User: The target is a DUF4258 domain-containing protein from Actinomycetes.

Target sequence: MCRTLVAGVEWTRSADKHGVPREDALYAMMHADVSSEIDGEPGEQTIVYVGHPHGQTERYLEVIAAHRPPRTIVIFHVMPLTGQFRYLLHEGEAQ

Starting antibody Fv: VH: QVQLVQSGAEVKKPGASVKVSCKAFGYTFTNYPIHWVRQAPGQGLEWVGWIDPANGRANYAQKFQGRVTMTRDTSISTAYMELSRLRSDDTAVYYCARGDSPPYNLRIWGQGTMVTVSS VL: DIQMTQSPSSVSASVGDRVTIACRASESVIEFLNWYQQRPGKAPQLLIYAADTLASGVPSRFSGSGSGTDFTLTINSLQPEDFATYYCQQVLYKPRTFGGGTKLEIK

This is the structural model for those sequences.
Amino acid sequence: MCRTLVAGVEWTRSADKHGVPREDALYAMMHADVSSEIDGEPGEQTIVYVGHPHGQTERYLEVIAAHRPPRTIVIFHVMPLTGQFRYLLHEGEAQ
Amino acid sequence: QVQLVQSGAEVKKPGASVKVSCKAFGYTFTNYPIHWVRQAPGQGLEWVGWIDPANGRANYAQKFQGRVTMTRDTSISTAYMELSRLRSDDTAVYYCARGDSPPYNLRIWGQGTMVTVSS
Amino acid sequence: DIQMTQSPSSVSASVGDRVTIACRASESVIEFLNWYQQRPGKAPQLLIYAADTLASGVPSRFSGSGSGTDFTLTINSLQPEDFATYYCQQVLYKPRTFGGGTKLEIK
């Protein structure tokens, strides 16, 4: 059936909350234009990814995932890019 | 049966240290962080810090940096918080709570440990 | 540190009333905001996480809303067990800051 089930990727209900298809979120994460570590909890590394939902658009998504050793990724936030993370697209500026 | 059980009430003099324990039951202790939150009498909740039980790494709120140490003993599924150089304004109930999977929250709380600092 | 301001600090209400409690963050926390209920002499209990998602076992008379800096907890048709103190907490930044609390008292 699904030949490319991404092993170790888990989705919370909050990741689905804004109606972004999971495929679009995965694309944005895997082909992110930029990413940054943000404050997560111990035992994981939490990263925000900013990328496009597919190759045919200028729209951006923000995708936040917690990376837990050894290979688990928990995607818990997916939505259209907010002002909170827009600065990541402007290399060399922190505003 | 998931629960956190804390050590009993403590009375300390200013300048002393206190060490509060938090024993975990009903889950794999090393899979979830332990947060510590305190509450002075009649006051609100204040986040003190957290520890990763798997590796013992901890982070503390700036206010407590240098006075608080969080540790654990994985063989008995127990987290500890030690607060040194106690002052009267450290009088509070100290809670441990288990962090949950993202989105982050504190679903499982210990019963609290009253620490009274008096001369 | 992100400052979380709750208002009002206390409210008196009757069984059956509808009550709203506000929480304001000093910077945007997006949707990373939780609500807790604390009954006298007890540990806090999670009510709502991610701004608007009810925790398991929480009655549907509780609801949360908001994003960014402004958030609201609503209790429809107050019950006797709802007289407690309510705290918001932001969980985007360290430290995981709590609001000052809102005490809900029987009128």

Where is the site?

Reply: It spans a helical patch around Lys17, an acidic loop from Asp39 to Glu44, strands bearing Ile64 and Phe76, and a loop with Gln84 and Phe85. All structures and outcomes here come from computation, not measurement. Numbering is sequential along each chain, and residues without a heavy-chain or light-chain label are the target's.

User: Heavy-chain Trp50 rests on Pro42, and light-chain Phe32 on Ile64, Phe76 and His77. Would heavy-chain W50L with light-chain F32L be a step backward?

Reply: Yes, predicted binding worsens, so the starting design stays. The leucines keep only Pro42 and Phe76, respectively. Smaller side chains probably cover these surfaces less well, though either swap could be responsible.

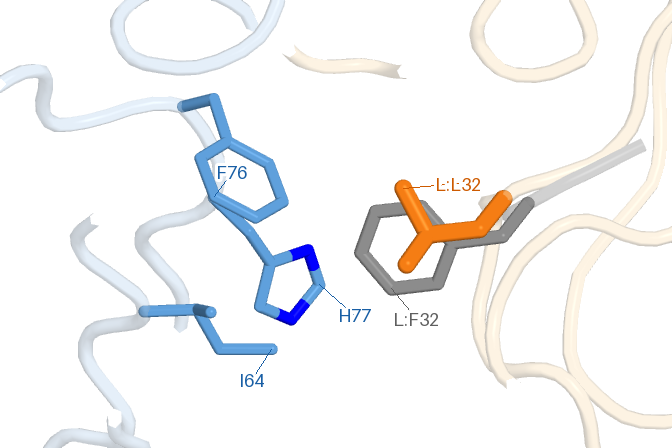
Light-chain F32L near Ile64, Phe76 and His77, with the old side chain gray, the new one orange and target residues blue. Throughout, dashed lines are the polar contacts of just the one model drawn; a bond that most other predictions lack is treated as absent in the text.

User: Heavy-chain Asp52 touches Pro42 and hydrogen-bonds to Gly43's backbone, while light-chain Ala50's backbone bonds to Lys17. Does heavy-chain D52I with light-chain A50E represent an improvement?

Reply: No, a large predicted regression. The antibody cannot be placed reliably on the target, so there are no contacts to explain why.

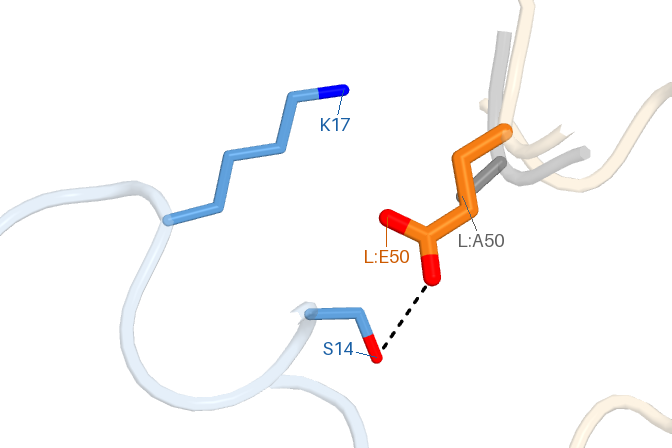
Light-chain A50E near the target's Ser14 and Lys17.

User: Heavy-chain Pro33 lies against Glu41 and Pro42. Light-chain Lys94 touches Asp39 and bonds to it through its own backbone. Does heavy-chain P33A with light-chain K94R cost us anything?

Reply: No cost; predicted binding holds, but neither swap is kept. Alanine touches only Pro42, while arginine adds a salt bridge to Asp39 and a bond to Gly40's backbone. Gain and loss may cancel.

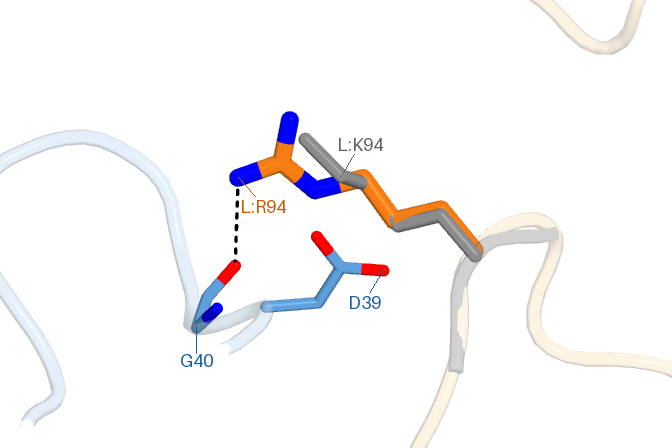
Light-chain K94R near the target's Asp39 and Gly40.

User: Take heavy-chain Pro33, on Glu41 and Pro42, and light-chain Ala50, bonded to Lys17. Does heavy-chain P33Y with light-chain A50D make a stronger binder or a weaker one?

Reply: A weaker one, as modelled. Tyrosine bonds to Glu44 and Pro42's backbone, and aspartate pairs with Lys17, but other heavy-chain contacts with Gly43, Arg68 and Thr12 disappear. The new residues may displace their neighbours.

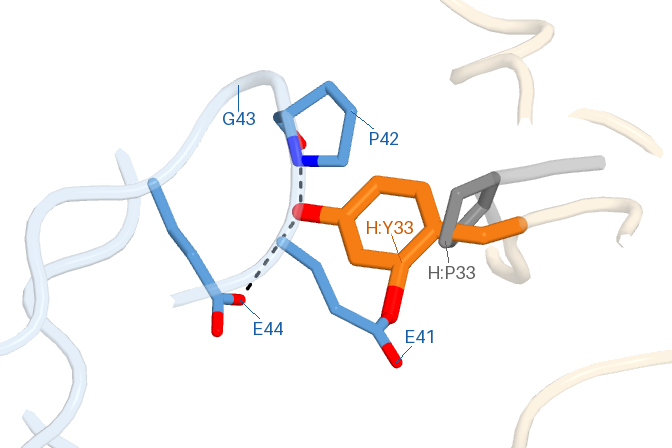
Heavy-chain P33Y near the target's Glu41, Pro42, Gly43 and Glu44.

User: Heavy-chain Tyr104 touches Gly40, Glu41, Glu44 and Phe76, hydrogen-bonding to Glu44 and Thr46. Light-chain Phe32 covers Ile64, Phe76 and His77. I'm worried heavy-chain Y104H with light-chain F32L might wreck binding. Should I be?

Reply: No, predicted binding is about unchanged, and the starting design stays. Histidine still touches Glu41 and bonds to Glu44, and leucine keeps Phe76, which may be enough.

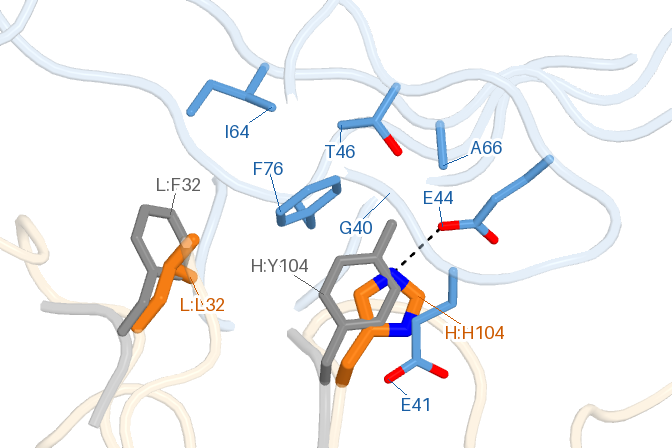
Heavy-chain Y104H and light-chain F32L near the target's Glu41, Glu44, Thr46, Ile64 and Phe76.

User: Heavy-chain Pro102 sits on Phe76, and light-chain Ser28 grazes Gln84. Would a mutant with heavy-chain P102Y and light-chain S28Y lose grip?

Reply: Yes, its predicted grip loosens sharply, and no dependable bound arrangement emerges. Added bulk or lost loop rigidity might be why, but that is a guess.

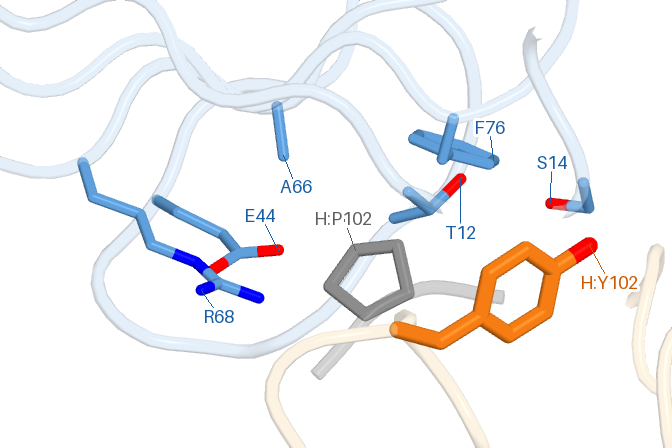
Heavy-chain P102Y near the target's Thr12, Glu44, Arg68 and Phe76.

User: Light-chain Glu31 forms a salt bridge with Lys17 and bonds to His18, while light-chain Tyr93 bonds to Gln84. Would light-chain E31S and Y93N be a step backward?

Reply: Yes, predicted binding is far worse, with the complex left uncertain. Serine cannot supply a negative charge for Lys17, a plausible but unisolated cause.

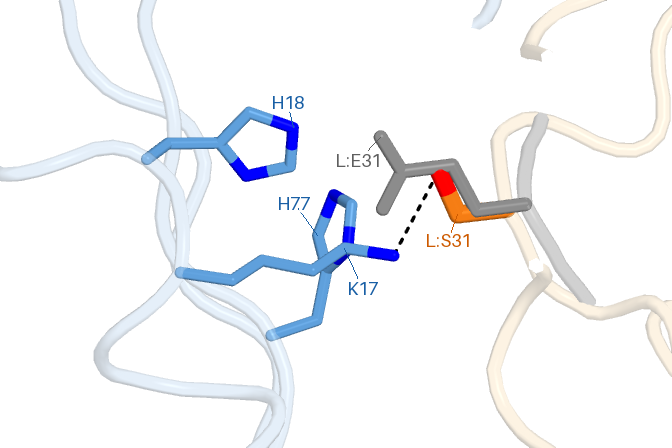
Light-chain E31S near the target's Lys17, His18 and His77.

User: Heavy-chain Asp52 meets Pro42 and Gly43's backbone, and light-chain Lys94 meets Asp39. Does heavy-chain D52Y with light-chain K94Y improve binding?

Reply: Yes, a predicted improvement, and this becomes the best design so far. Heavy-chain Tyr52 lies across Pro42 and Gly43. Light-chain Tyr94 keeps Asp39, covers Gly40 and bonds to its backbone. Glycines leave the backbone exposed, which probably suits flat rings, though neither swap can be credited alone.

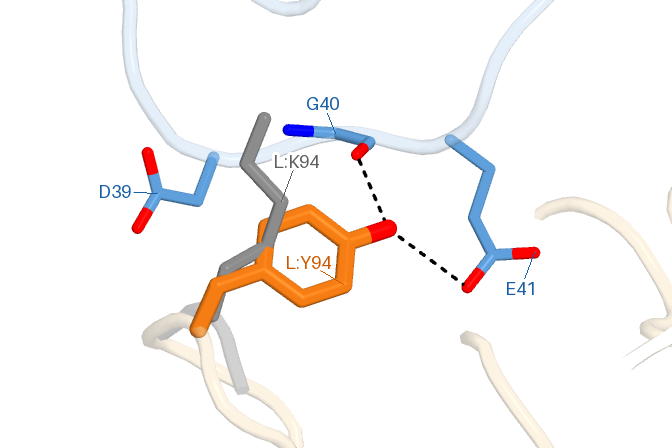
Light-chain K94Y near the target's Asp39, Gly40 and Glu41.

User: Heavy-chain Tyr104 bonds to Glu44 and Thr46, while light-chain Leu92 skims Ile38, Asp39 and Gln84. Does heavy-chain Y104F with light-chain L92F cost us anything?

Reply: Yes, much of the predicted binding is lost. Heavy-chain Phe104 touches Gly40, Glu41 and Phe76 but lacks the hydroxyl for those bonds, which probably matters. Light-chain Phe92 reaches Phe85, while nearby bonds to Gln84 and Asp39 vanish.

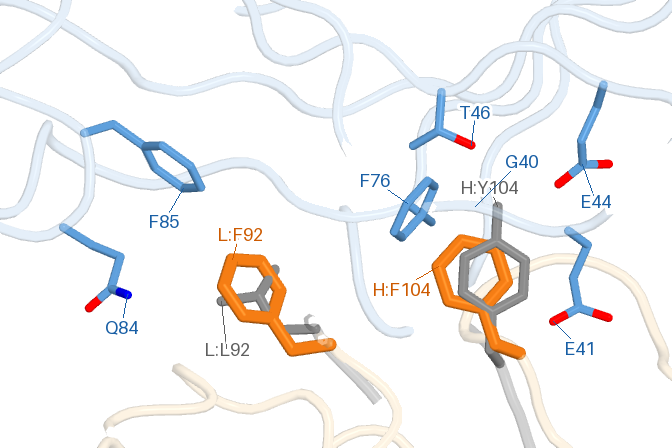
Heavy-chain Y104F and light-chain L92F near the target's Glu44, Thr46, Phe76 and Phe85.

User: Light-chain Ser28 grazes Gln84, and light-chain Asp52 pairs with Lys17. With light-chain S28Y and D52Y, is the mutant stronger or weaker than the best design so far?

Reply: Far weaker in the prediction, with no trustworthy placement. Removing Lys17's acidic partner may explain it, but light-chain S28Y also appears in an earlier large loss.

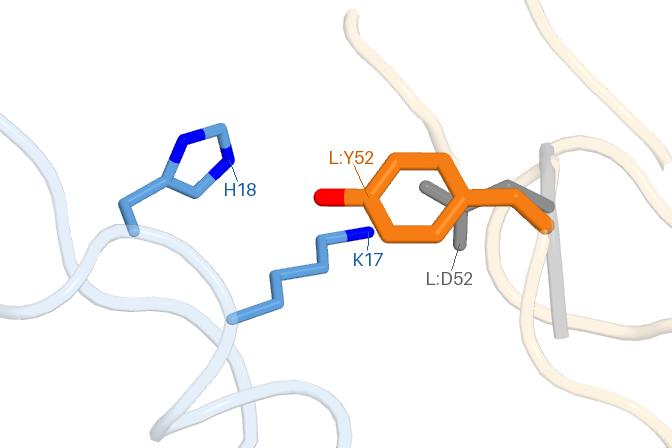
Light-chain D52Y near the target's Lys17 and His18.

User: Light-chain Glu31 now engages Lys17, His18 and His77, and light-chain Leu92 skims Ile38, Asp39 and Gln84. Should I worry about light-chain E31D and L92F?

Reply: Yes, binding is predicted to worsen greatly. Aspartate keeps Lys17 and His77 but seems too short for His18. Phenylalanine meets Gln84 and Phe85, while light-chain Tyr94 and Arg96 lose their bonds to Asp39. Both changes may contribute.

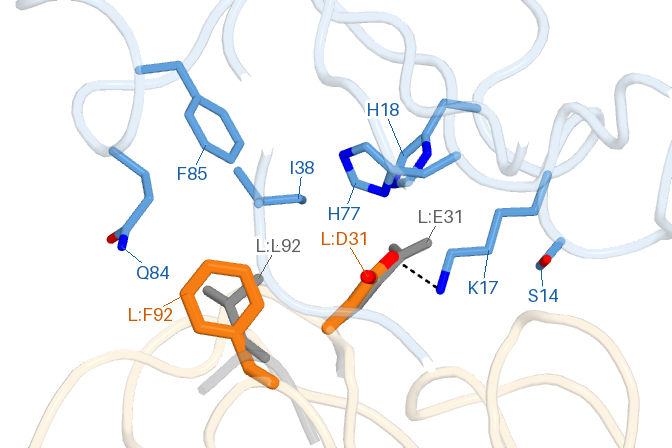
Light-chain E31D and L92F near the target's Lys17, His18, His77, Gln84 and Phe85.

User: Neither heavy-chain Asp100 nor light-chain Thr53 consistently touches the target. Would heavy-chain D100E with light-chain T53E loosen the grip?

Reply: No, the predicted grip tightens, and both swaps are carried forward. Light-chain Glu53 lies against Arg13 and forms a salt bridge, while heavy-chain Glu100 still makes no lasting contact. The new charge pair is the likelier reason, though it is not isolated.

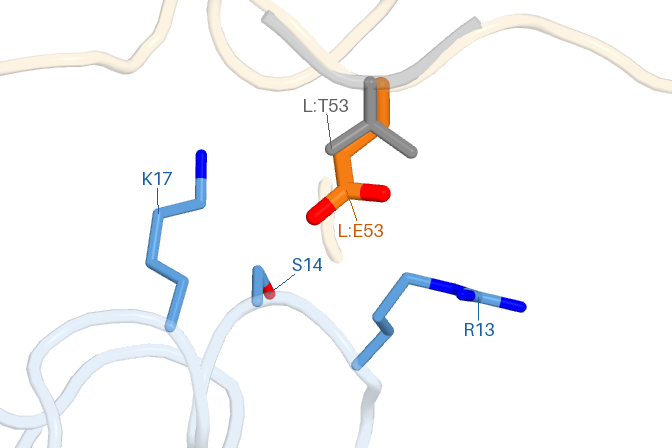
Light-chain T53E near the target's Arg13, Ser14 and Lys17.

User: Heavy-chain Pro103 rests on Thr12, and light-chain Ser28 hardly reaches Gln84. Would heavy-chain P103M with light-chain S28T be a step backward?

Reply: Yes, predicted binding worsens markedly. Methionine touches Phe76 instead and threonine meets Gln84, but heavy-chain Tyr104 loses Glu44. The proline may hold its loop in a useful shape.

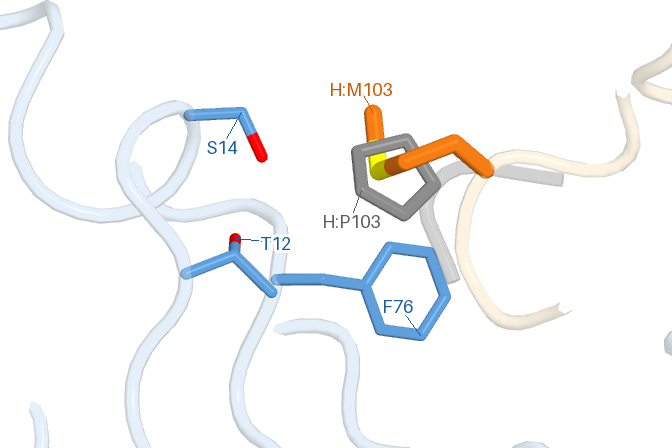
Heavy-chain P103M near the target's Thr12, Ser14 and Phe76.

User: Heavy-chain Pro33 now touches just Pro42, and light-chain Tyr93 bonds to Gln84. Is heavy-chain P33A with light-chain Y93K an improvement?

Reply: Yes, a computed improvement, and both swaps join the best design so far. Alanine keeps Pro42, and lysine only brushes Asp39 and Gln84. Heavy-chain Tyr104 regains Phe76, but light-chain Arg96 loses its salt bridge to Glu41. These contacts do not clearly explain the gain.

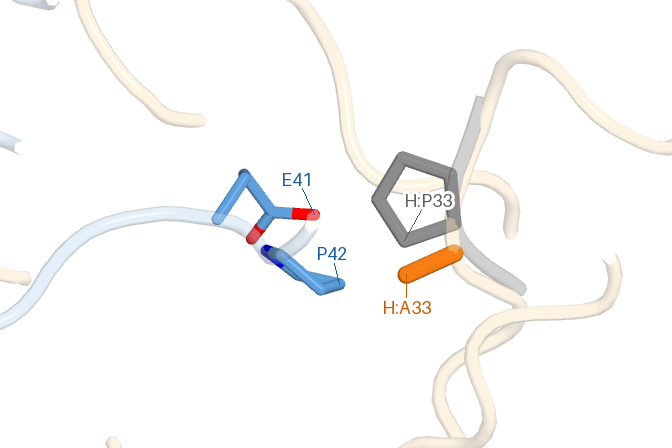
Heavy-chain P33A near the target's Glu41 and Pro42.

User: Light-chain Ser28 grazes Gln84, and light-chain Glu53 pairs with Arg13. Do light-chain S28T and E53V cost us anything?

Reply: Yes, predicted binding drops. Threonine rests on Gln84, but valine only skims Arg13, Ser14 and Lys17. This supports the idea that the salt bridge to Arg13 helps.

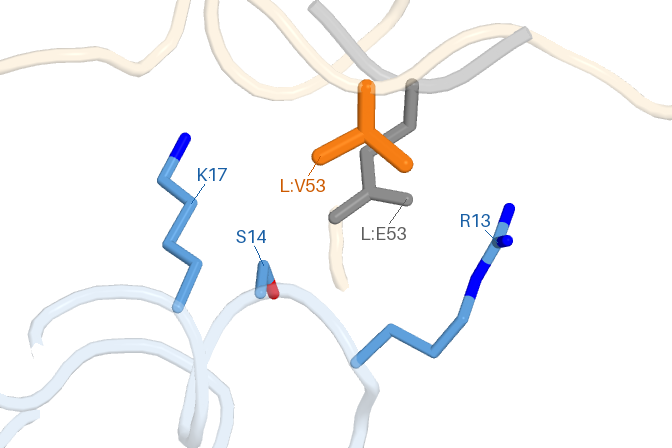
Light-chain E53V near the target's Arg13, Ser14 and Lys17.

User: Light-chain Leu92 brushes Asp39 and Gln84, while light-chain Tyr94 covers and bonds to Asp39 and Gly40. Do light-chain L92F and Y94R make a stronger binder or a weaker one?

Reply: A weaker one, by prediction. Phenylalanine reaches Phe85, and arginine pairs with Asp39 but gives up Gly40. Light-chain Arg96 also loses its bond to Asp39's backbone. The added salt bridge apparently cannot repay those losses.

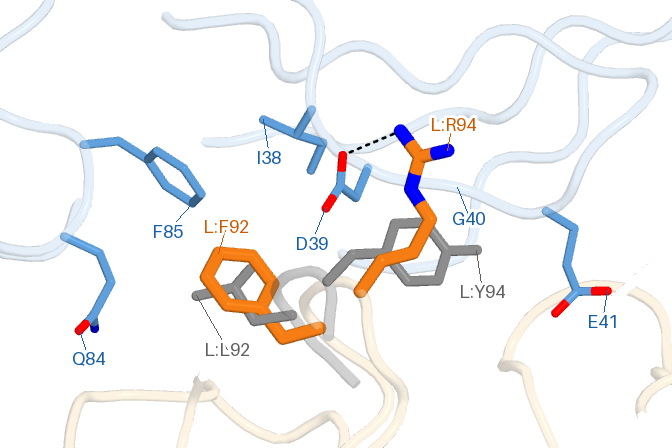
Light-chain Y94R and L92F near the target's Asp39, Gly40, Gln84 and Phe85.

User: Light-chain Val91 has no lasting target contact, and light-chain Leu92 brushes Asp39 and Gln84. I'm worried light-chain V91S and L92F might wreck binding. Should I be?

Reply: No, they seem to leave predicted binding alone, and neither is kept. Serine stays out of regular contact, and phenylalanine meets Phe85. Light-chain Arg96 again loses Asp39, perhaps offset by a new bond from light-chain Tyr94 to Glu41.

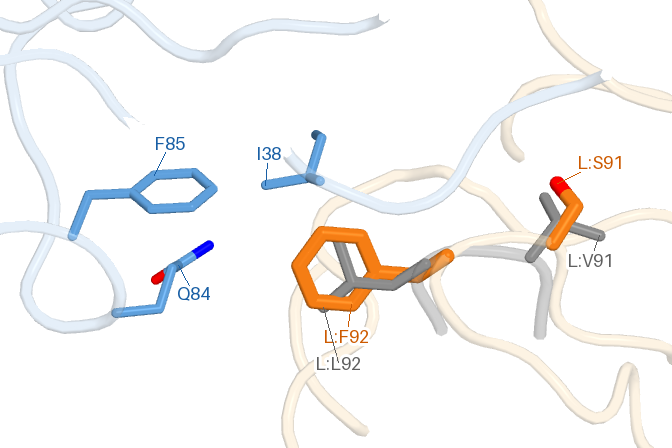
Light-chain L92F and V91S near the target's Ile38, Gln84 and Phe85.

User: Heavy-chain Tyr52 covers Pro42 and Gly43, and heavy-chain Pro102 sits on Phe76. Would a mutant with heavy-chain Y52N and P102Q lose grip?

Reply: Yes, its modelled grip loosens greatly. Asparagine keeps only Pro42. Glutamine bonds to Glu44 and Arg68 and touches Ala66, Val74 and Phe76, yet packing elsewhere against Thr12, Arg13 and Glu44 is lost. Losing the aromatic ring and the proline's rigidity may outweigh the additions.

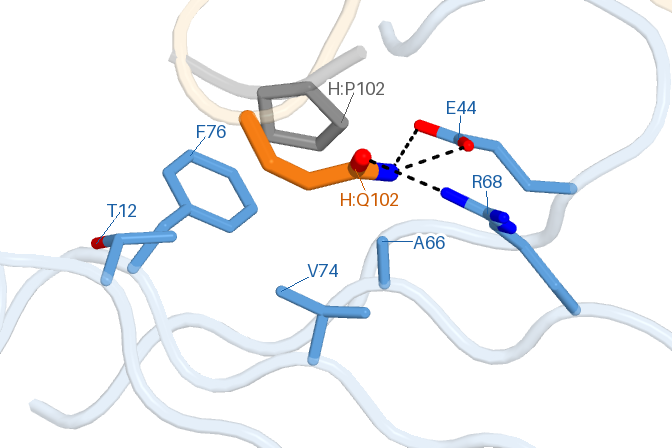
Heavy-chain P102Q near the target's Glu44, Ala66, Arg68, Val74 and Phe76.

User: Which design is best overall?

Reply: The one with heavy-chain P33A, D52Y and D100E and light-chain T53E, Y93K and K94Y. It is predicted to bind far better than the start, with a confidently modelled interface.

Final sequence: VH: QVQLVQSGAEVKKPGASVKVSCKAFGYTFTNYAIHWVRQAPGQGLEWVGWIYPANGRANYAQKFQGRVTMTRDTSISTAYMELSRLRSDDTAVYYCARGESPPYNLRIWGQGTMVTVSS VL: DIQMTQSPSSVSASVGDRVTIACRASESVIEFLNWYQQRPGKAPQLLIYAADELASGVPSRFSGSGSGTDFTLTINSLQPEDFATYYCQQVLKYPRTFGGGTKLEIK

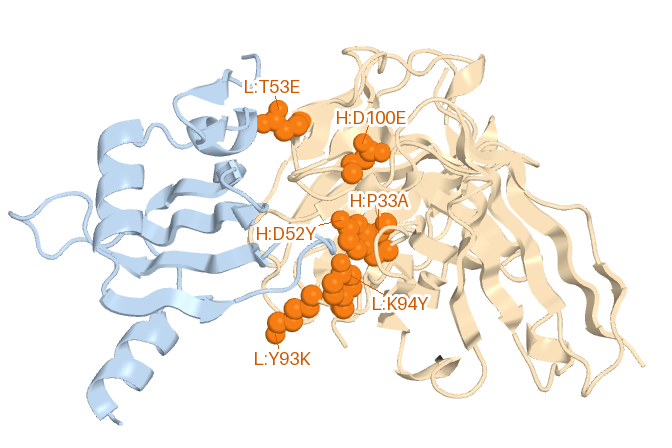
The final complex, with the target pale blue, the binder pale orange and side chains that differ from the start as orange spheres.

User: What does this target want from a binder?

Reply: The swaps come in pairs, so single-position lessons are inferences. At the helix, the predictions favor acids: light-chain Glu31 and Asp52 for Lys17, and light-chain Glu53 for Arg13.

Along the Asp39 to Glu44 loop, despite its charge, they favor aromatic cover from heavy-chain Trp50 and Tyr52 and light-chain Tyr94, with a small residue at heavy-chain 33. Heavy-chain 104 suits a ring that can hydrogen-bond to Glu44, meaning tyrosine or possibly histidine. Around Phe76 and Thr12, they favor nonpolar packing from light-chain Phe32 and the rigid heavy-chain Pro102 and Pro103.

They argue against replacing those prolines, shortening or removing the light-chain acids, or putting phenylalanine at heavy-chain 104. Acids at light-chain 50 and larger residues at light-chain 28 appear only in losing mutants, and phenylalanine at light-chain 92 never accompanies a gain. Extra contacts often fail to improve predicted binding when established ones are lost in exchange.